Side-chain changes in a nanobody against a bacterial CBS domain-containing protein

Target sequence: MKISEVLDKIGNIPYLAISSDCALNEATEKIAGIRQPRSIYVMDKQGRLQGTLSLGVLIREVIAARHKPQFGVRSLLTRITSEHVADIMDKHVIYAQRDDDLDKVLKRMIFHNIKEIPVVDEDQRIIGNVGILDLWRLVE

Starting nanobody (VHH): DVQLQESGGGLVQAGGSLRLSCAASGSISSFNEMGWWRQAPGKEREFVARIVRGDIIFLADSVKGRFTISIDSAENTLALQMNRLKPEDTAVYYCFALEGLQYWGQGTQVTVSS

This is the structural model for those sequences.
Amino acid sequence: MKISEVLDKIGNIPYLAISSDCALNEATEKIAGIRQPRSIYVMDKQGRLQGTLSLGVLIREVIAARHKPQFGVRSLLTRITSEHVADIMDKHVIYAQRDDDLDKVLKRMIFHNIKEIPVVDEDQRIIGNVGILDLWRLVE
Amino acid sequence: DVQLQESGGGLVQAGGSLRLSCAASGSISSFNEMGWWRQAPGKEREFVARIVRGDIIFLADSVKGRFTISIDSAENTLALQMNRLKPEDTAVYYCFALEGLQYWGQGTQVTVSS
């Protein structure tokens, strides 16, 4: 079974799509209301996958900036608003392609200990997101 | 915030057709994706159709050949054309959009009688 067929069966599991140019304060605001954490994928203006952003990394960067009082509150807010998601994202992205075999993708997810994986087209544009449990159910 | 409003639901005889529309606040040409999900009584919400960046279409196996998804950029609406409807297509149909976050409409009832 190909990953494209998986997307046809299950559609897409929810994920966050954030621009690499997004300021850190904007990224934090976008995720503040989320009740269940989801994968955060970073894209360029053409929708091409550039990286992943860990919620924990984003929160630590914001908290770390707030807990450096020697720079002052105004200086801190200026740095937060001037820094962008591209500055802190993980550029080593594990992804699947639409023609990848389900079994190989599942093995890759287990090896890398990841629960969700972005699916890209030939131009590296995100076309979906699949969960490890969704793949496991379709193996059976 | 993106607000979504479905319309076009109703009662239809088996074999008939129905066209759903979803109006969106904001320009849908900039959305990461839009789509349709449905929920029958006592069942989990299930995937029907989605369109990614206005050009890549995914359709559930159960609706391939019968349903068509499209975007009307001029009207800023998402449409679902449903042909050869069956009683098992009876559900509440939800419009879905991904624009950074996930957004859902209120749903529109589609009932297919035998």

The site spanned the target's helical L7 to I10, the loop and strand from G11 to A17, loop residue I34 and a patch around I127. The nanobody's framework formed salt bridges with target D8 and K9, CDR1 reached target N12, CDR2 met target I127, and CDR3 lay against target P14, Y15 and I34.

All structures and rankings here came from computer predictions, with nothing measured. Each round was compared with the baseline, the best design up to that point. Changes always refer to the nanobody, numbered sequentially along its chain.

The first round made L98Y and L101N in CDR3, and the variant ranked far lower. The leucines had packed against target Y15 and I34, respectively. No reliable pose emerged, so the extra bulk at 98 and the polarity at 101 were both possible causes.

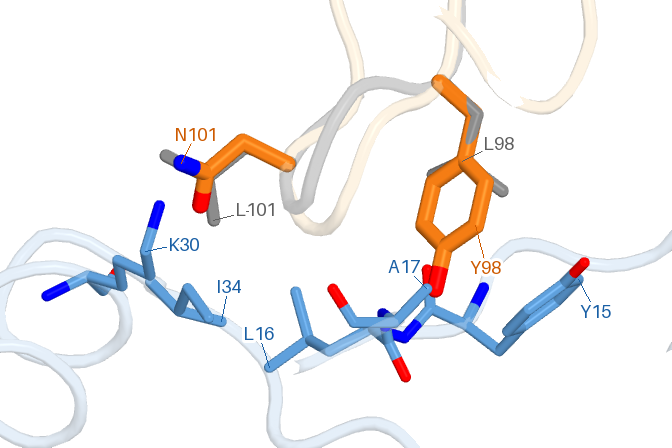
L98Y and L101N laid onto the earlier pose near target Y15 and I34, with old side chains gray, new ones orange and target residues blue. These views use one predicted model apiece and draw its polar contacts as dashes; only those that persist from model to model count as bonds in the text.

G100L with L101F ranked lower. G100 had only grazed target Y15, L16 and A17, while L101 rested on target I34. Enlarging both neighbours may have crowded CDR3, although the variant's placement was too uncertain to tell.

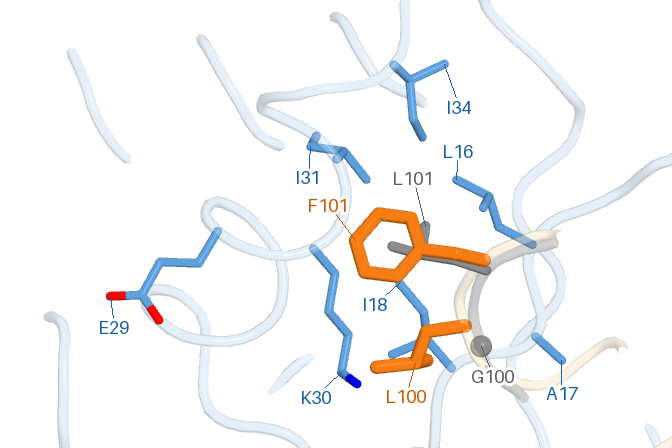
G100L and L101F laid onto the earlier pose beside target L16, A17 and I34.

Next came D55N and L101I, which ranked higher and became the baseline. Position 55, in CDR2, had no lasting target contact before or after. I101 kept the packing on target I34 and added target L16. Isoleucine branches closer to the backbone than leucine and may have fitted this hydrophobic pair better, but removing the charge at 55 could also have contributed.

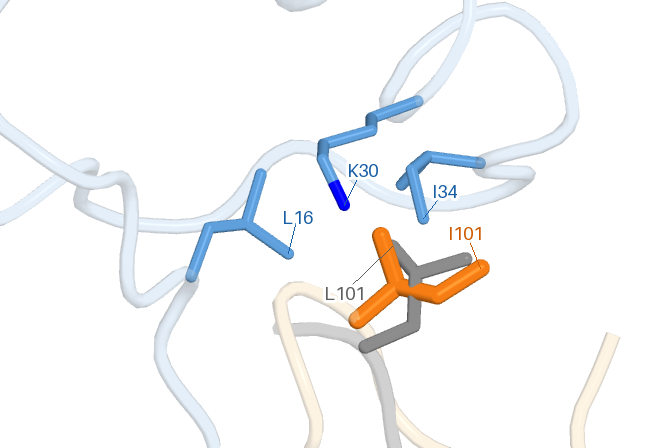
L101I with target L16, K30 and I34.

E33H in CDR1 and I56Y in CDR2 together ranked far lower. E33 had hydrogen-bonded to target N12, and I56 had brushed target R98, D121 and I127. Histidine is shorter than glutamate and lacks its negative charge, so it might have missed that bond, but there was no dependable pose to check.

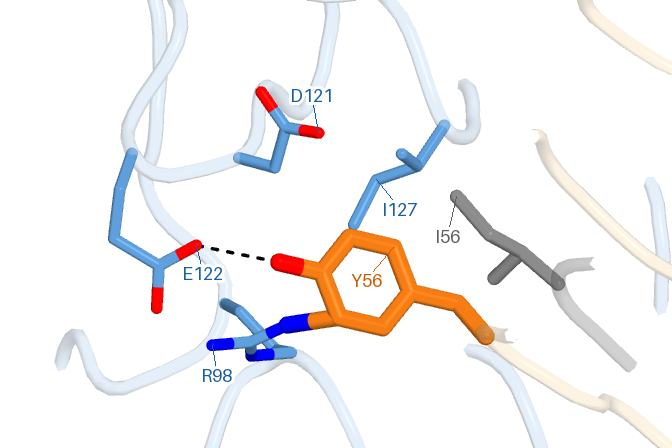
I56Y near target R98, D121 and I127.

Pairing I56Y with I101Y also gave a far lower rank. Large rings replaced both the lightly engaged I56 and the isoleucine packed on target L16 and I34. The complex could not be modelled with confidence, and either ring might have been responsible.

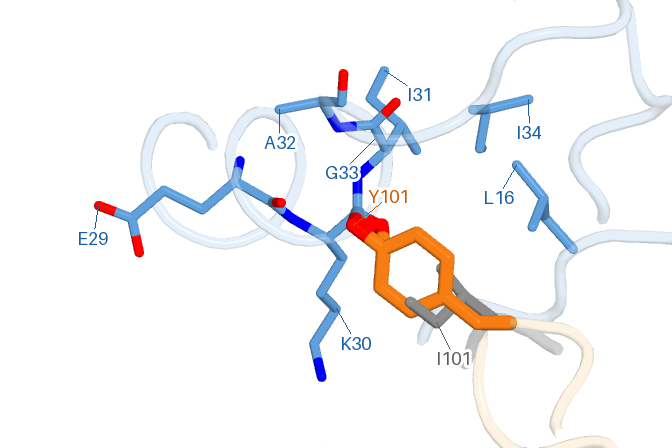
I101Y near target L16, K30 and I34.

The following round combined E33H with E99S in CDR3 and ranked lower. E99 had made only glancing contact with target K30, so E33's bond to target N12 was the more obvious thing to lose. An uncertain pose left that suspicion unconfirmed.

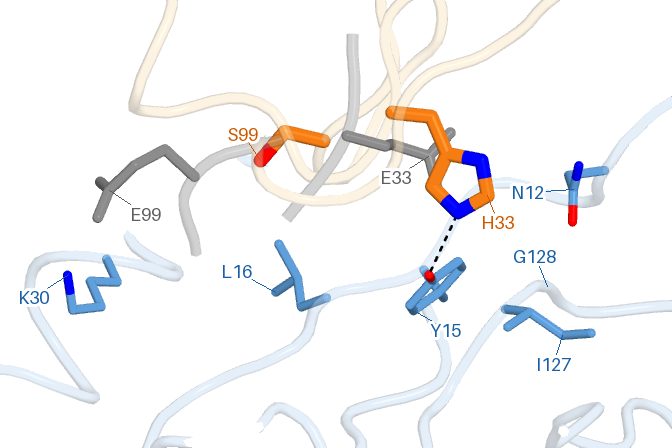
E33H and E99S with target N12, Y15 and K30.

With R50Y and I101V, the rank fell far below the baseline. R50, in CDR2, had packed on target N12 and hydrogen-bonded to the backbone of target I127. Tyrosine lacks arginine's flexible reach and multiple donors, while valine offers less surface to target L16 and I34. No trustworthy pose distinguished these explanations.

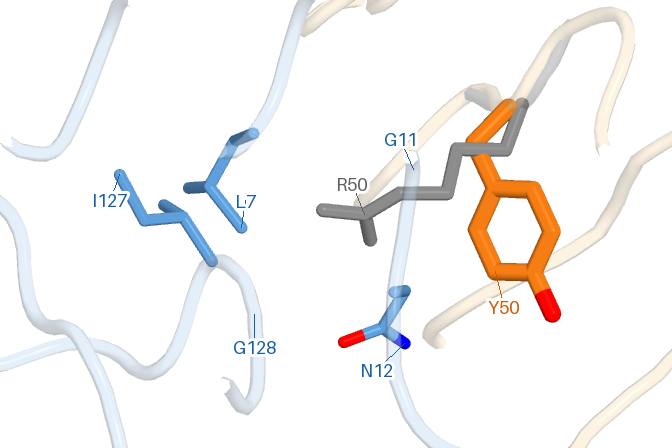
R50Y laid onto the earlier pose near target N12 and I127.

I101Y alone ranked far lower and yielded no convincing pose. This isolated the change as harmful in this baseline. The spot against target L16 and I34, where isoleucine had sat, plausibly could not accommodate a long aromatic side chain.

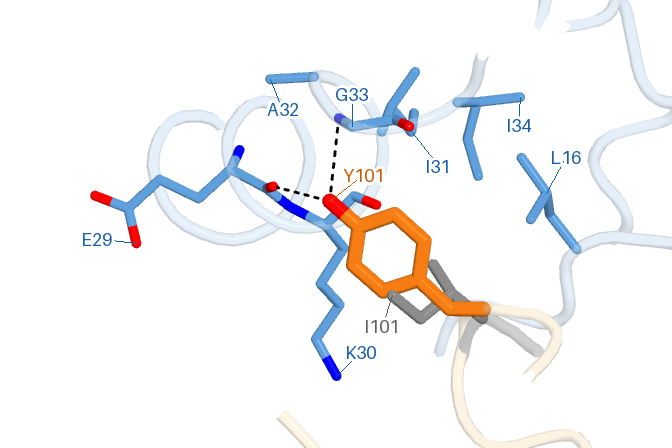
I101Y beside target L16, G33 and I34.

Two CDR2 changes, R53E and I56V, ranked far lower. R53 had formed a salt bridge with target D121, hydrogen-bonded to the backbone of target I126 and packed on target R125 despite their like charges. Glutamate might have suited R125, but would be expected to repel D121 and could not donate the hydrogen bond. Valine trimmed a residue that hardly touched the target. The pose was unresolved, so neither effect was established.

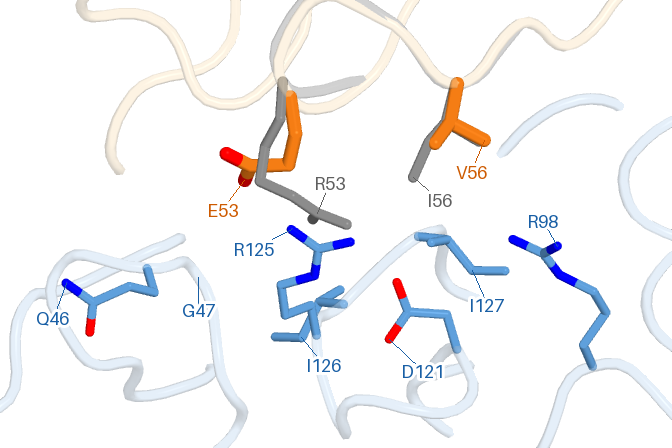
R53E and I56V laid onto the earlier pose near target D121, R125, I126 and I127.

E99S and G100A ranked higher, and both were carried forward as the pose shifted. S99 exchanged the slight contact with target K30 for a backbone-to-backbone hydrogen bond with target Y15. Position 100 moved its own backbone bond from target A17 to Y15, and the alanine packed on target L16 and I34, where I101 had been.

Elsewhere, nanobody N32 gained packing and a hydrogen bond to the backbone of target Y15. Framework W37 met target I10, while framework F47 left target I10 and G11, and R50 stopped packing on target N12. Small side chains may have let CDR3 lie closer to the target's backbone, though their separate contributions were unknown.

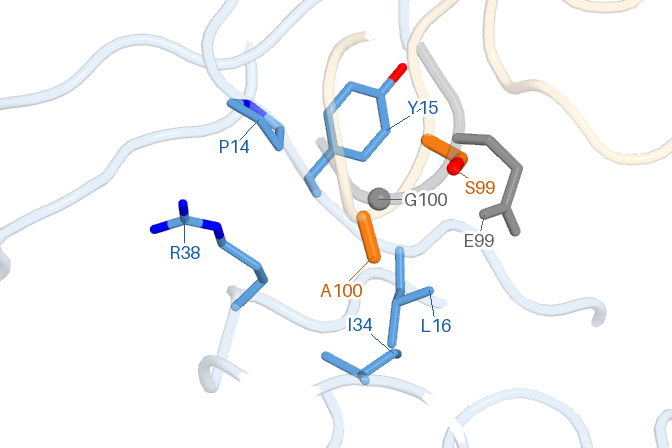
E99S and G100A near target Y15, L16 and I34, with the old binder laid onto the new pose.

N32H in CDR1, combined with I101Y, ranked far lower. N32 had been engaging target Y15, whereas I101 now merely skimmed target P14. A histidine ring may have been unable to reproduce the small amide's hydrogen bond, but the model gave no firm placement.

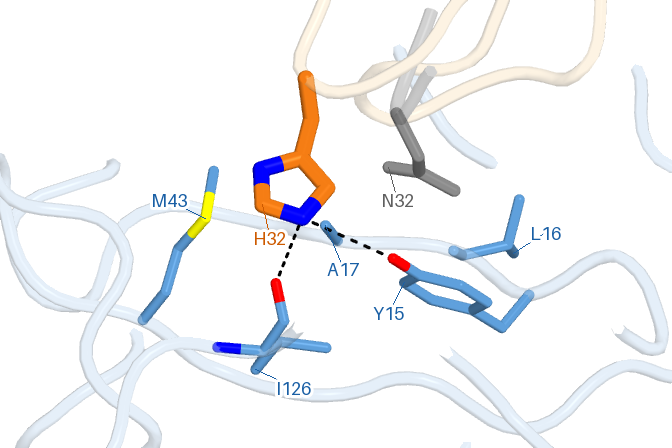
N32H near target Y15, L16 and A17.

I101Y was then made alone on this baseline, ranked higher and was kept. In place of the faint contact with target P14, Y101 hydrogen-bonded to the backbone of target R35. Nanobody L98 added packing on target I13, and A100 traded its bond with target Y15 for a backbone hydrogen bond to target R38. The shift in pose had apparently freed position 101 from the hydrophobic spot, making room for a ring that had earlier been costly. This also pointed to N32H as the liability in the preceding round.

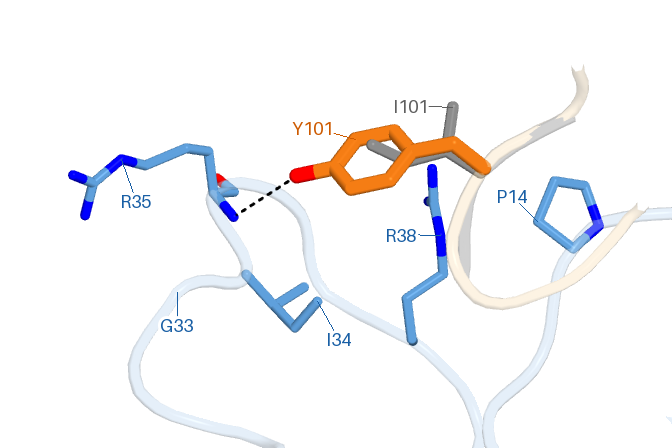
I101Y with target P14, R35 and R38.

A far lower rank followed E33H and F58I. E33 had still been bonded to target N12, and F58, in CDR2, had packed on target I127. Isoleucine remains hydrophobic but lacks the ring's broad face. With no credible pose, the loss could not be assigned to either change.

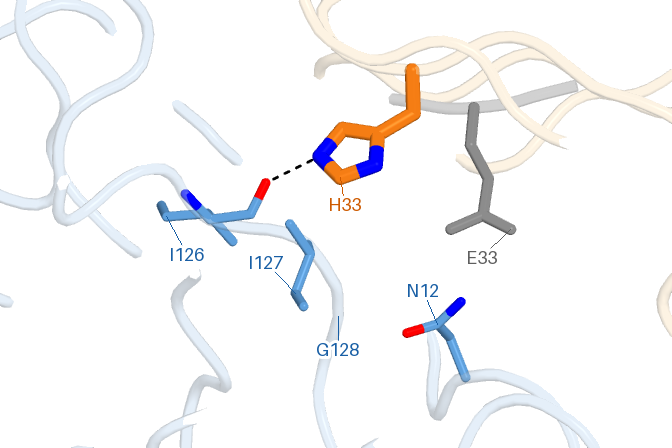
E33H near target N12 and I127.

N32M with I56Y ranked far lower too. M32 packed along target Y15, L16 and A17, but lost asparagine's hydrogen bond to the Y15 backbone. I56 had by now been packing on target R125 and I127, and Y56 left I127 while adding a hydrogen bond to R125. Nanobody V52 picked up target I127 and Q102 bonded to the backbone of target N12, but R53 lost both its bond and its packing with target I126. The new contacts apparently did not make up for the old ones.

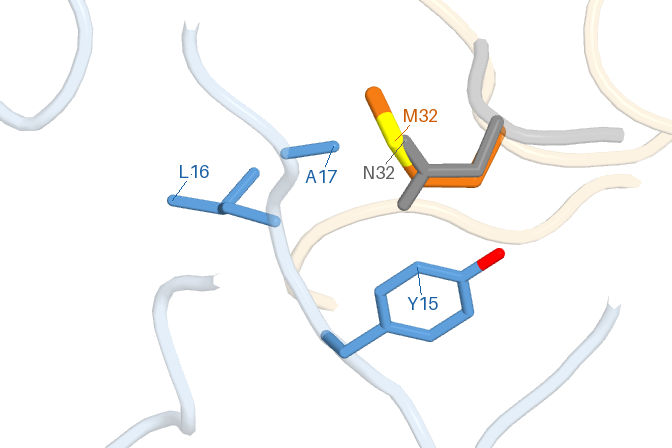
N32M beside target Y15, L16 and A17.

On its own, I56Y ranked far lower. The ring packed on target D121 and I127, giving up target R125. Nanobody R53 again lost its packing on target I126, and W37 lost target K9. Tyrosine's bulk may have unsettled the surrounding fit, and this change alone could have accounted for the previous round's drop.

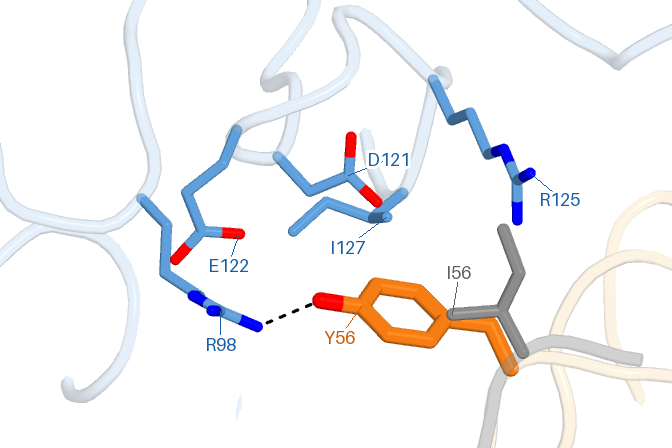
I56Y with target D121, R125 and I127.

A100L and Y101F produced a variant that ranked far lower and had no reliable pose. Leucine may have overfilled the space where A100 met target L16 and I34, near its bond to target R38. Phenylalanine removed the hydroxyl available to bond with the backbone of target R35. Either could have mattered.

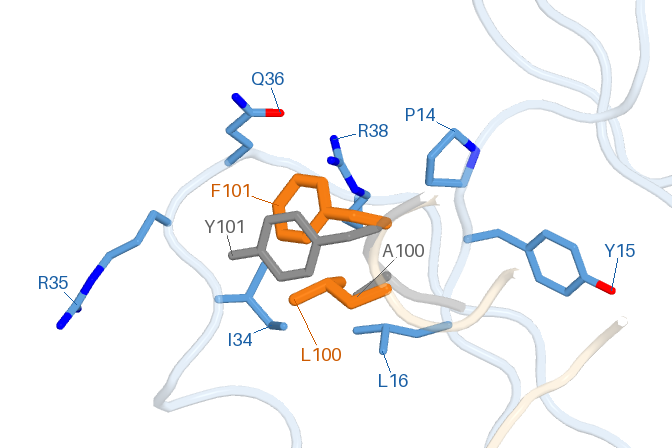
A100L and Y101F laid onto the earlier pose near target L16, I34, R35 and R38.

The single change L98F ranked far lower. L98 had nestled against target N12, I13, P14 and Y15. The variant could not be placed confidently, but a larger, flat ring probably fitted this stretch of loop less well, which would also agree with the earlier result involving L98Y.

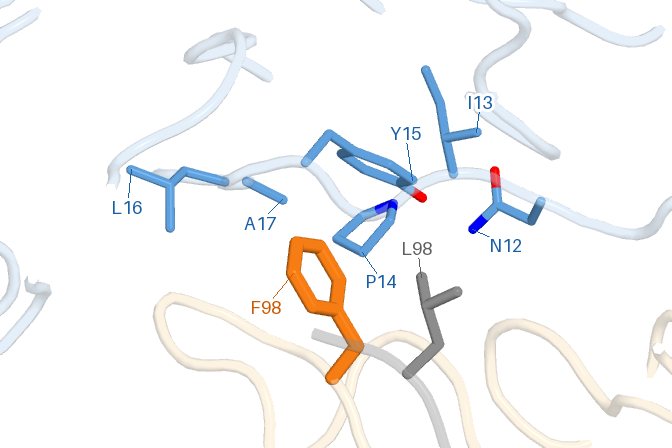
L98F against target N12, I13, P14 and Y15.

The best design overall carried D55N, E99S, G100A and L101Y, the last reached through isoleucine. It ranked far higher than the start, and its interface was predicted with confidence.

Final nanobody: DVQLQESGGGLVQAGGSLRLSCAASGSISSFNEMGWWRQAPGKEREFVARIVRGNIIFLADSVKGRFTISIDSAENTLALQMNRLKPEDTAVYYCFALSAYQYWGQGTQVTVSS

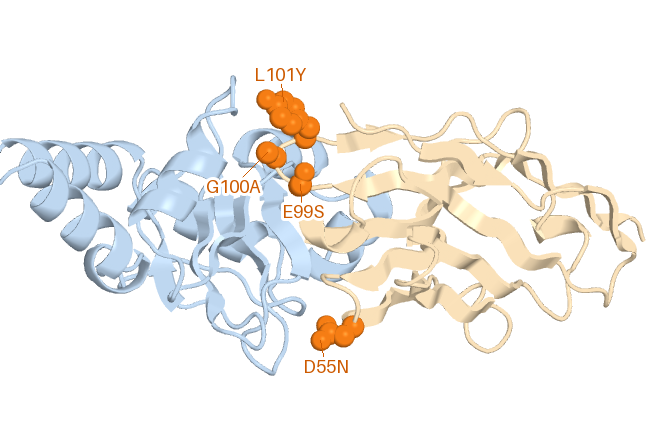
The final complex, with the target pale blue, the nanobody pale orange and side chains that differ from the start as orange spheres.

For this target, the predictions favored a CDR3 fitted closely to the exposed loops. That meant leucine at 98 along target N12 to Y15, and small residues at 99 and 100, pairing with the Y15 backbone and packing on target L16 and I34. Tyrosine at 101 reached the target R35 backbone, but was favored only once those small residues were in place.

Around that loop, the preferred model kept polar N32 and E33 for hydrogen bonds to target Y15 and N12, and the arginines R50 and R53 for bonds to the backbone of target I127 and I126. Hydrophobic I56 and F58 covered target I127, while aromatic W37 and F47 lay along target D8 to G11. The clearest things to avoid were tyrosine at 56 and phenylalanine at 98. The predictions also discouraged enlarging position 100 beyond alanine or replacing the hydrogen-bonding side chains, although that evidence came only from paired changes.